This site on the IrrE N-terminal-like domain-containing protein from the Patescibacteria group mixes greasy and charged chemistry. Hydrophobic side chains on its strands and loops lie among lysines, an arginine and several carboxylates, so a binder has to cover nonpolar surface while leaving nearby charges either paired or in water.

Target sequence: MGEANFSRCETLASDLLVKYGVTEPVVNVFQIAKGEGLELRFIKMPEKLQSVAGFLDIDKKIIFINNDDPTNRQTFTIAHELGHFKLDHKPEEYSVLLRHTTFNGNYTPVEQEANCFAANILVPKKMAEEIIDKYKITKDDIDLLAKMFGVSNEMMAFRAKRLNLWKTT

Starting design, a 72-residue helical minibinder: EESLSILKEIKENYNKEEIIDLAYFASKMLQYYSSNGDDDDDDFEFIISIAAFLSFLFEFFGDDLIKFILNR

Predicted complex (target, then binder):
């Protein structure tokens, strides 16, 4: 388990979208996680714990979510924790998800895989390409694309760069 | 002090179900993070110490603490 397996992340995310018949945004990971047997618990965090976005208790199949986060951040949190569950990560390998997490941190291959899974299930490549083509969305309107997929501007920007969505514009 | 500040916030702003959910989350976070404490920065250690404190209080005082906080 020395290297992240991004192909497996993509395959598992795609399989879930097919399983639940999801062909258009917004991808409802709240319902997908529940369908996969996970309970969602929204926790009102005291002020000193507001940096906590979420956590997976894999033994009890519970995703804890910061109740005070906006819906698009909660969406990423659920997708990330669902990734740990679907990828069969061990509880000693992953950590609490923090709101301000950056690439400067100590991202393990396990956390990289959960992030990859979340990006693939929330913004599937084909679905993004179809929406861009259908509505003639340009890179100047990336905020609109993020809204259509129910994700943050930051996540959509990262995803668009990774997928090279506008390489001809 | 920090422990007293958290208890005051809970007493002033939380209903019973919110307190129970927070206590359960804190105990689970502590359970899992005591095995994973090697990935630390200052924010992580602070969060774990708060979770440990809340888990200890609710584990040892349970319903009595919840009643105290809610009865104001």
């Amino acid at each position: 388990m020395g290297e992240a397996n991004f192909s497996r992340c993509e395959t598992l995310a795609s399989d879930l979208l097919v399983k639940y018949g999801v062909t258009e945004p917004v991808v409802n990971v709240f319902q997908i996680a529940k369908g996969e047997g996970l309970e969602l618990r929204f926790i009102k965090m005291p002020e000193k714990l507001q940096s906590v976005a979420g956590f997976l208790d894999i033994d009890k199949k519970i995703i804890f979510i910061n109740n005070d986060d906006p819906t698009n951040r909660q969406t990423f949190t659920i997708a990330h924790e669902l990734g740990h569950f679907k990828l069969d990560h061990k509880p000693e390998e992953y950590s609490v998800l923090l709101r301000h997490t950056t690439f400067n941190g100590n991202y393990t291959p396990v956390e990289q895989e959960a992030n990859c899974f979340a990006a693939n299930i929330l913004v599937p490549k084909k679905m993004a390409e179809e929406i861009i083509d259908k509505y003639k969305i340009t890179k100047d309107d990336i905020d609109l694309l993020a809204k259509m997929f129910g994700v943050s501007n930051e996540m959509m920007a990262f995803r668009a760069k990774r997928l090279n969505l506008w390489k001809t514009t | 002090e920090e422990s007293l500040s958290i208890l005051k916030e809970i007493k002033e702003n939380y209903n019973k179900e919110e307190i129970i959910d927070l206590a359960y989350f804190a105990s689970k976070m502590l359970q899992y993070y005591s095995s994973n404490g090697d990935d630390d920065d200052d924010d992580f250690e602070f969060i774990i110490s708060i979770a440990a404190f809340l888990s200890f209080l609710f584990e040892f005082f349970g319903d009595d603490l919840i009643k105290f906080i809610l009865n104001r």

Every structure here, and every verdict on whether a swap helps, harms or preserves binding, is computed rather than measured.

At the start, the binder's second helix lays Tyr24, Phe25 and Tyr32 across the target's strands, around Ile43, Phe55, Ile62 and Phe64. Its first and third helices meet the target loop running from Lys44 to Val52. All swaps are in the binder, and each step is made on the current lead, the best design up to that point.

## Step 1: Positions 28 and 42

With Lys28→Arg and Asp42→Glu, predicted binding goes up. On the second helix, Arg28 keeps the lysine's salt bridge to the target's Asp57 and its contact with Phe64, and also reaches the target's Lys60. The binder's Phe25 picks up the target's Phe55, while position 42 has no steady partner before or after. Arginine's broad, flat charged group may suit a spot where an acid adjoins an aromatic ring, though neither swap is tested alone. Both carry forward.

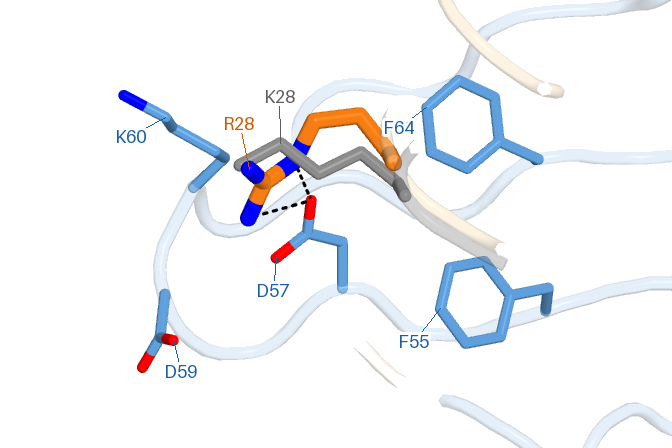
Lys28→Arg, with the old side chain in gray, the new one in orange and the target's Phe55, Asp57, Asp59, Lys60 and Phe64 in blue. The close-ups each come from a single predicted structure, whose polar contacts are dashed; the text follows the consensus of the predictions, so the two can differ.

## Step 2: Four aromatic positions

Against the target, Tyr14→Gln, Phe25→Trp, Tyr32→Val and Phe46→Tyr make for a far worse predicted binder. The variant cannot be placed reliably, so only the old contacts offer clues. In the current lead, Tyr14 holds the target's Lys44, Phe25 nestles among its Ile43, Met45, Phe55 and Phe64, Tyr32 spans its Phe55 and Pro91, and Phe46 meets its Lys48. Tryptophan may be too bulky and valine too short, but the blame cannot be divided. The set is dropped.

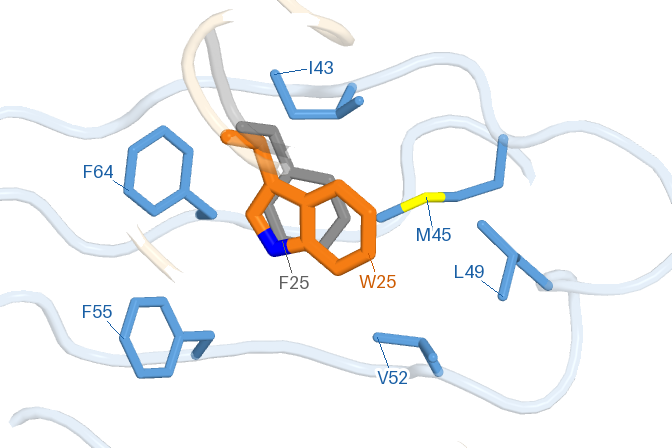
Phe25→Trp among the target's Ile43, Met45, Phe55 and Phe64.

## Step 3: Positions 32, 38, 46 and 49

Provided Tyr32→Phe, Asp38→Ser, Phe46→Leu and Ser49→Thr are present, the binder's hold is expected to tighten. Phe32 stays against the target's Phe55 and Pro91 and adds Tyr94. On the third helix, Leu46 trades the target's Lys48 for Val52, and Thr49 gains its Leu49. Loop position 38 remains free of the target.

Elsewhere, the binder's Asn36 and Glu42 reach the target's Pro91 and Leu98 respectively, while its Tyr33 gives up a hydrogen bond to the backbone of the target's Val96. Wider nonpolar coverage plausibly outweighs that loss. All four swaps are kept.

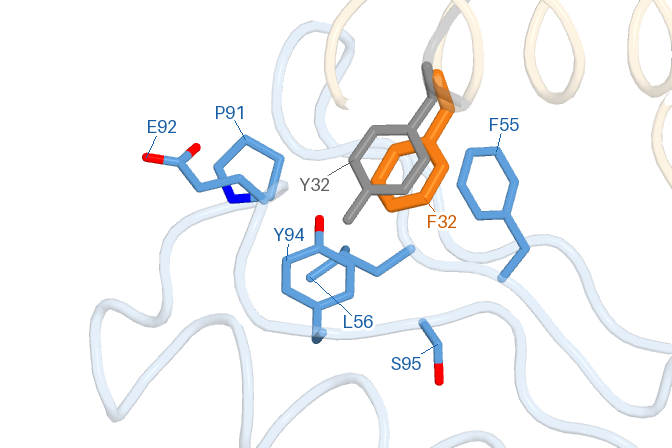
Tyr32→Phe beside the target's Phe55, Pro91, Glu92 and Tyr94.

## Step 4: Positions 37, 50 and 53

The binder with Gly37→Pro, Ile50→Phe and Phe53→Val is predicted to outbind the current lead. Phe50 offers the target's Leu49 a larger face than isoleucine does, while Val53 leaves the target's Pro46 and only grazes Leu49. Pro37 has no lasting contact, but it may stiffen the binder's loop, where neighbouring Asn36 now hydrogen-bonds to the backbone of the target's Glu92.

Packing also rearranges: the binder's Met29 replaces Phe25 against the target's Phe55, Glu18 settles against the target's Lys44, and contacts with the target's Tyr94 and Val96 fade. The three swaps carry forward as a group.

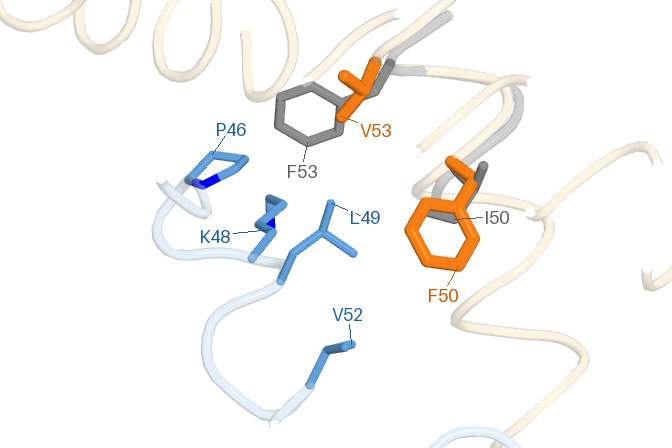
Ile50→Phe and Phe53→Val near the target's Pro46, Lys48, Leu49 and Val52.

## Step 5: Positions 25, 28, 32 and 42

Predicted affinity for the variant with Phe25→Tyr, Arg28→Leu, Phe32→Glu and Glu42→Leu falls sharply. No dependable bound arrangement emerges. Judging from the current lead, Tyr25 would push a hydroxyl into hydrophobic surroundings, and Glu32 would bring charge to the target's Phe55 and Pro91. The leucines can supply neither Arg28's salt bridge to the target's Asp57 nor the hydrogen bond Glu42 now makes to its His100. Any of these could contribute, and none is kept.

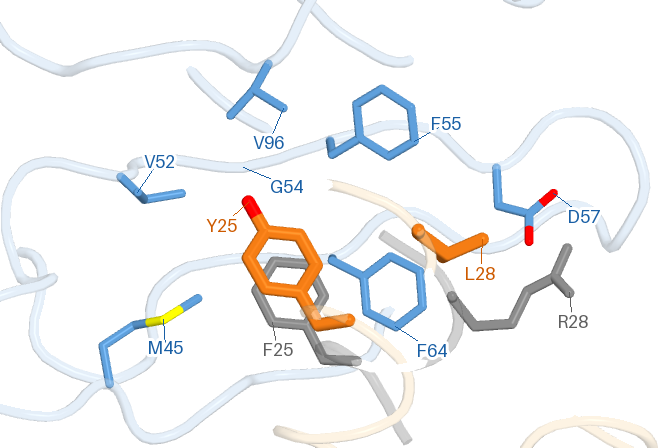
Phe25→Tyr and Arg28→Leu with the target's Met45, Phe55, Asp57 and Phe64.

## Step 6: Acids at 32 and 42

With Phe32→Glu and Glu42→Asp, modelled binding goes down. Glu32 still touches the target's Phe55 but no longer spans to Pro91. Asp42, one carbon shorter than glutamate, loses the target's Leu98 and His100. The binder's Asn36 also releases the backbone of the target's Glu92. This end of the interface appears to loosen, despite a contact gained between the binder's Leu22 and the target's Ile43. The current lead stands.

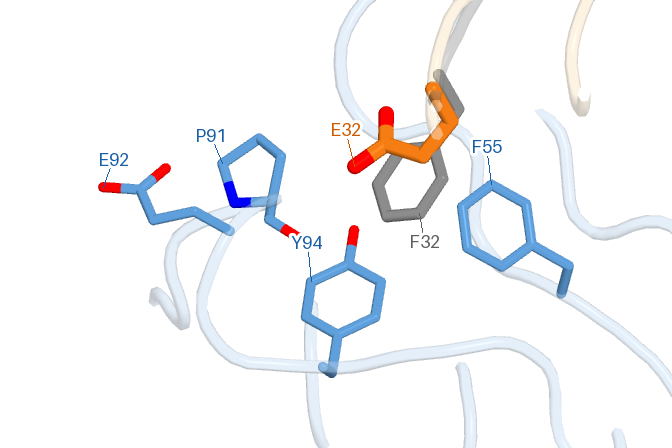
Phe32→Glu facing the target's Phe55, Pro91, Glu92 and Tyr94.

## Step 7: Tyrosine at 32, glutamine at 42

Phe32→Tyr and Glu42→Gln make for an essentially unchanged binder in the prediction. Tyr32 retains the ring contacts with the target's Phe55 and Pro91 and hydrogen-bonds to the backbone of its Pro91 and Tyr94. Gln42 keeps the target's Leu98 but loses the bond to His100. The new bonds may only repay the cost of taking a hydroxyl out of water, or the swaps may offset each other. The current lead keeps Phe32 and Glu42.

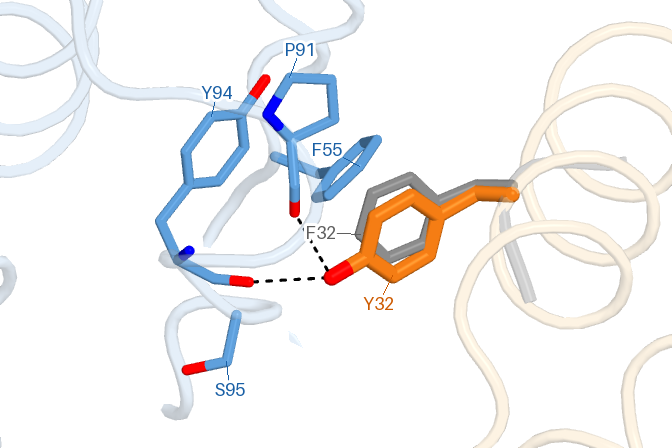
Phe32→Tyr with the target's Phe55, Pro91, Tyr94 and Ser95.

## Step 8: Leucines at 2 and 24

Once Glu2→Leu and Tyr24→Leu are present, the binder's hold is expected to loosen greatly. Its position on the target becomes uncertain. In the current lead, Glu2 on the first helix lies against the target's Lys48, and Tyr24 covers its Arg41, Ile62 and Phe64. Leucine probably cannot span those strands as a ring does, and removing an acid beside a lysine may add to the cost. Both swaps are discarded.

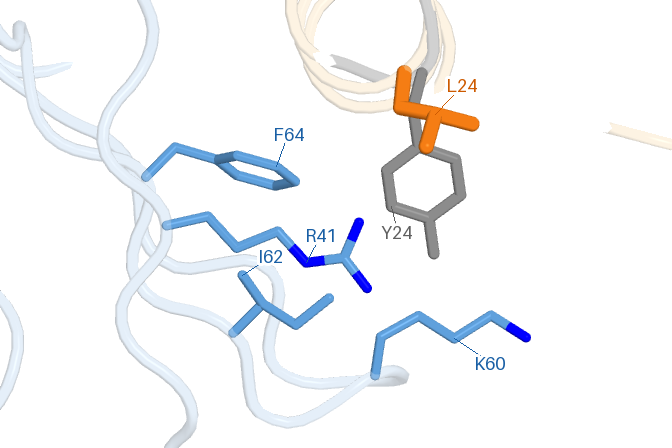
Tyr24→Leu, laid onto the earlier design's pose, with the target's Arg41, Lys60, Ile62 and Phe64.

## Step 9: Positions 24 and 50

The binder with Tyr24→Asp and Phe50→Tyr is predicted to underperform the current lead by a wide margin. Asp24 forms a salt bridge with the target's Arg41 but abandons Ile62 and Phe64, while Tyr50 stays on the target's Leu49. The binder shifts, losing its links to the target's Glu92 backbone, Leu98 and His100. A new charge pair seems a poor exchange for aromatic coverage, although the hydroxyl at 50 may share the blame. Neither swap is kept.

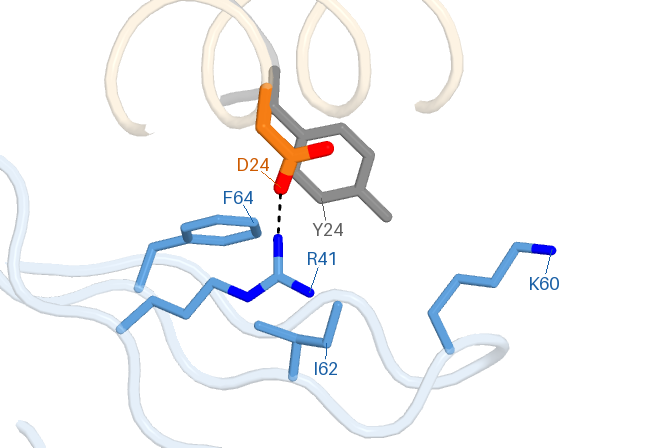
Tyr24→Asp opposite the target's Arg41, Lys60, Ile62 and Phe64.

## Step 10: Leucine at 32, aspartate at 42

Predicted affinity for the Phe32→Leu and Glu42→Asp variant goes down. Leu32 reaches the target's Phe55 but not Pro91, Asp42 finds no steady partner, and Asn36 again loses its backbone hydrogen bond. The binder's Arg28 also slips off the target's Phe64, while Leu22 gains the target's Ile43. The likeness to step 6 suggests that charge at 32 is not the whole problem there. Both variants lack the ring and shorten residue 42, so those causes remain entangled. The current lead stays.

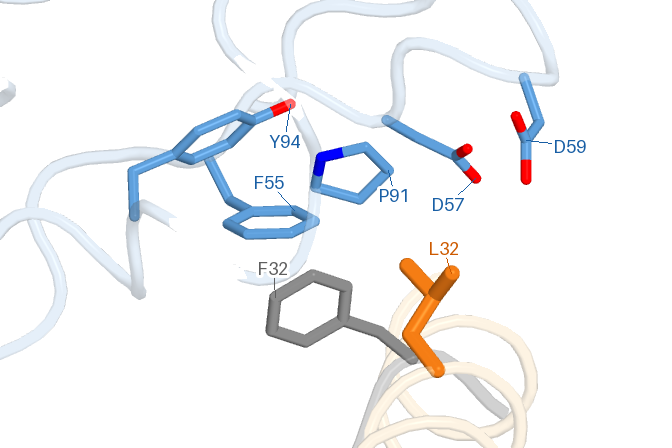
Phe32→Leu near the target's Phe55, Asp57, Pro91 and Tyr94.

## Step 11: Positions 9 and 49

With Glu9→His and Thr49→Tyr, computed binding weakens. Glu9 rests on the target's Pro46 and hydrogen-bonds to the backbone of its Glu47, whereas histidine does neither. Tyr49 keeps the target's Lys48 and Leu49 and extends to Pro46, but the binder's Ile6 and Glu18 lose their packing against the target's Lys48 and Lys44 respectively. The large ring may crowd the first helix, or the missing backbone bond may matter more. The pair is set aside.

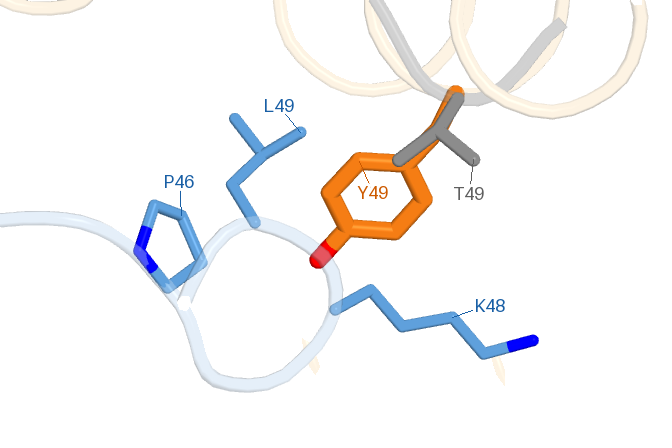
Thr49→Tyr against the target's Pro46, Lys48 and Leu49.

## Step 12: Positions 18 and 50

Against the target, Glu18→Ile and Phe50→Pro make for a much poorer predicted binder. There is no trustworthy model of the complex. Isoleucine cannot reproduce Glu18's salt bridge to the target's Lys44. Proline removes the ring that covers the target's Leu49 and, lacking a backbone NH, probably disturbs the third helix too. Neither goes forward.

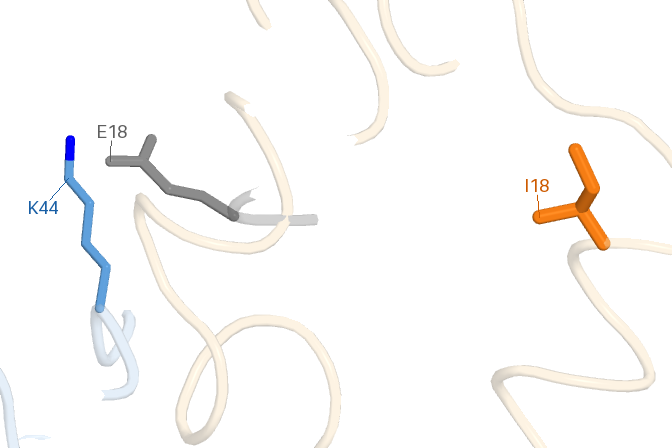
Glu18→Ile, laid onto the earlier design's pose, beside the target's Lys44.

## Step 13: Positions 2 and 28

With Glu2→Val and Arg28→Asn in place, the binder's hold is expected to slacken severely. Val2 loses touch with the target's Lys48. Asn28 still meets the target's Phe64 and hydrogen-bonds to its Lys60, relieving a close approach of positive charges, but the salt bridge to Asp57 is gone. Each swap removes a charge that complements the target, which may explain the size of the drop. Both are rejected.

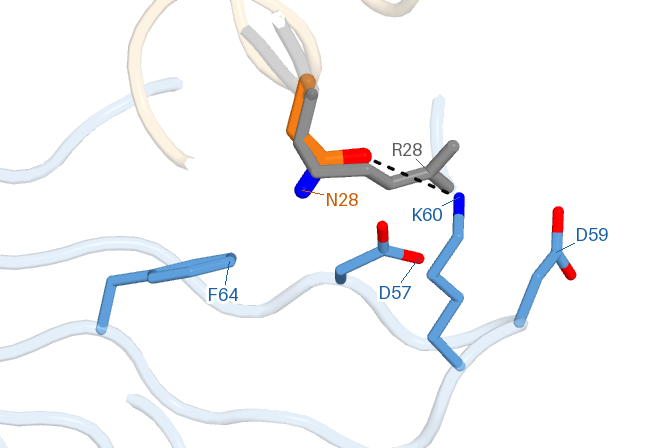
Arg28→Asn among the target's Asp57, Asp59, Lys60 and Phe64.

## Step 14: Positions 18 and 33

The binder with Glu18→Tyr and Tyr33→Glu falls far short of the current lead in predicted binding. It finds no convincing placement. As in step 12, the acid that pairs with the target's Lys44 is removed. Tyr33 only brushes the target's Val96, so its contacts explain little, though another acid near the binder's aspartate-rich stretch could unsettle the fold. The current lead is retained.

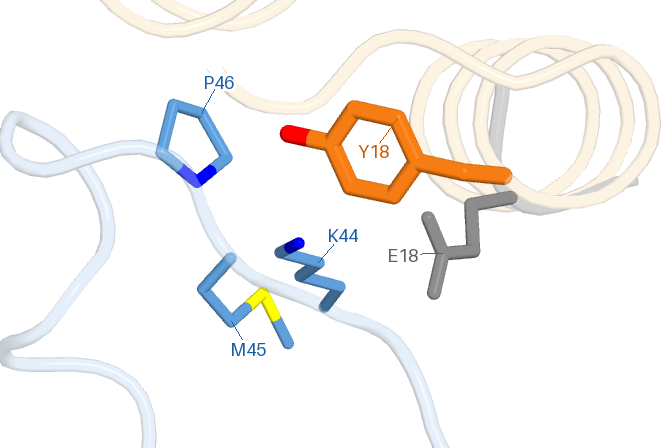
Glu18→Tyr, laid onto the earlier design's pose, with the target's Lys44, Met45 and Pro46.

## Step 15: Positions 14, 36 and 49

Predicted affinity for the variant with Tyr14→Leu, Asn36→Ala and Thr49→Gly drops steeply. Leu14 still leans on the target's Lys44 but lacks the hydrogen bond to its backbone. Ala36 lets go of the target's Pro91 and Glu92, and Gly49 scarcely reaches its Lys48 and Leu49. The binder's Arg28 also leaves the target's Phe64. These scattered losses probably add up, and glycine may weaken the third helix as well. None is adopted.

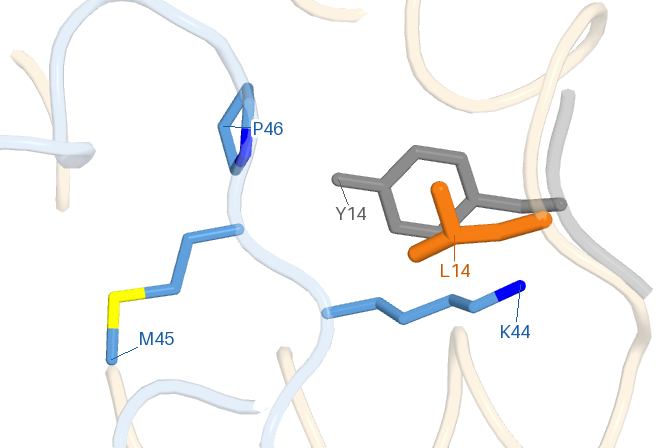
Tyr14→Leu alongside the target's Lys44, Met45 and Pro46.

## Step 16: Positions 1 and 56

With Glu1→Asn and Phe56→Ile, predicted binding goes up. Neither the binder's first residue nor position 56 on its third helix engages the target steadily, before or after, so the contacts do not explain the gain. Both swaps are kept.

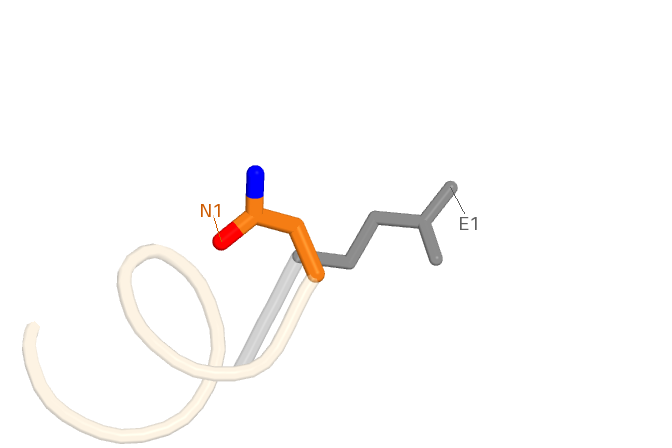
Glu1→Asn, with no target residue close enough to be drawn.

## The resulting design

The best design overall comes from step 16 and combines the swaps of steps 1, 3, 4 and 16. It is predicted to bind far better than the starting design, and its interface is modelled with confidence.

Final sequence: NESLSILKEIKENYNKEEIIDLAYFASRMLQFYSSNPSDDDEDFELIITFAAVLSILFEFFGDDLIKFILNR

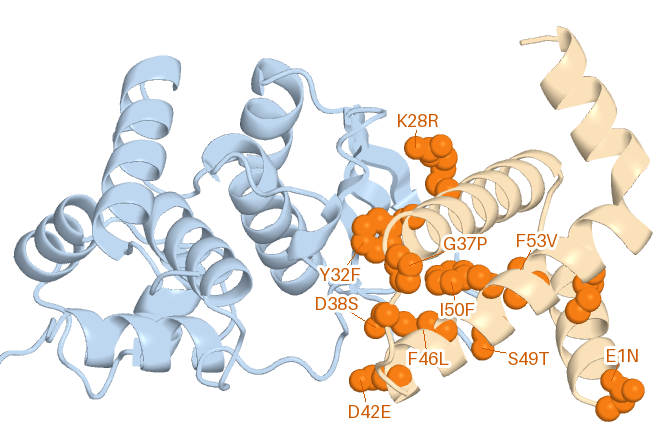
The whole final complex, with the target in pale blue, the binder in pale orange and the side chains that differ from the start as orange spheres.

## What this target wants

Every step combines swaps, so preferences at single positions are inferences. At the centre, the predictions favor aromatic rings along the binder's second helix: Tyr24 over the target's Arg41, Ile62 and Phe64, Phe25 against its Ile43, Met45 and Phe64, and phenylalanine or tyrosine at 32 spanning its Phe55 and Pro91. On the third helix, they favor compact Thr49 and hydrophobic Phe50 at the target's Leu49, and a residue at 42 long enough to reach its Leu98, as glutamate and glutamine are.

Around that core, the favored designs pair charges: the binder's Glu2, Glu18 and Arg28 with the target's Lys48, Lys44 and Asp57 respectively. They also hydrogen-bond to the target's backbone, with the binder's Glu9, Tyr14 and Asn36 meeting Glu47, Lys44 and Glu92 in turn.

The predictions disfavor variants that remove these charges or backbone bonds, replace the rings at 24 or 32 with aliphatic or acidic side chains, enlarge Phe25, shorten residue 42, or put proline or glycine in the third helix. A new salt bridge or hydrogen bond is not enough to expect tighter binding when existing packing or charge pairing is lost along with it.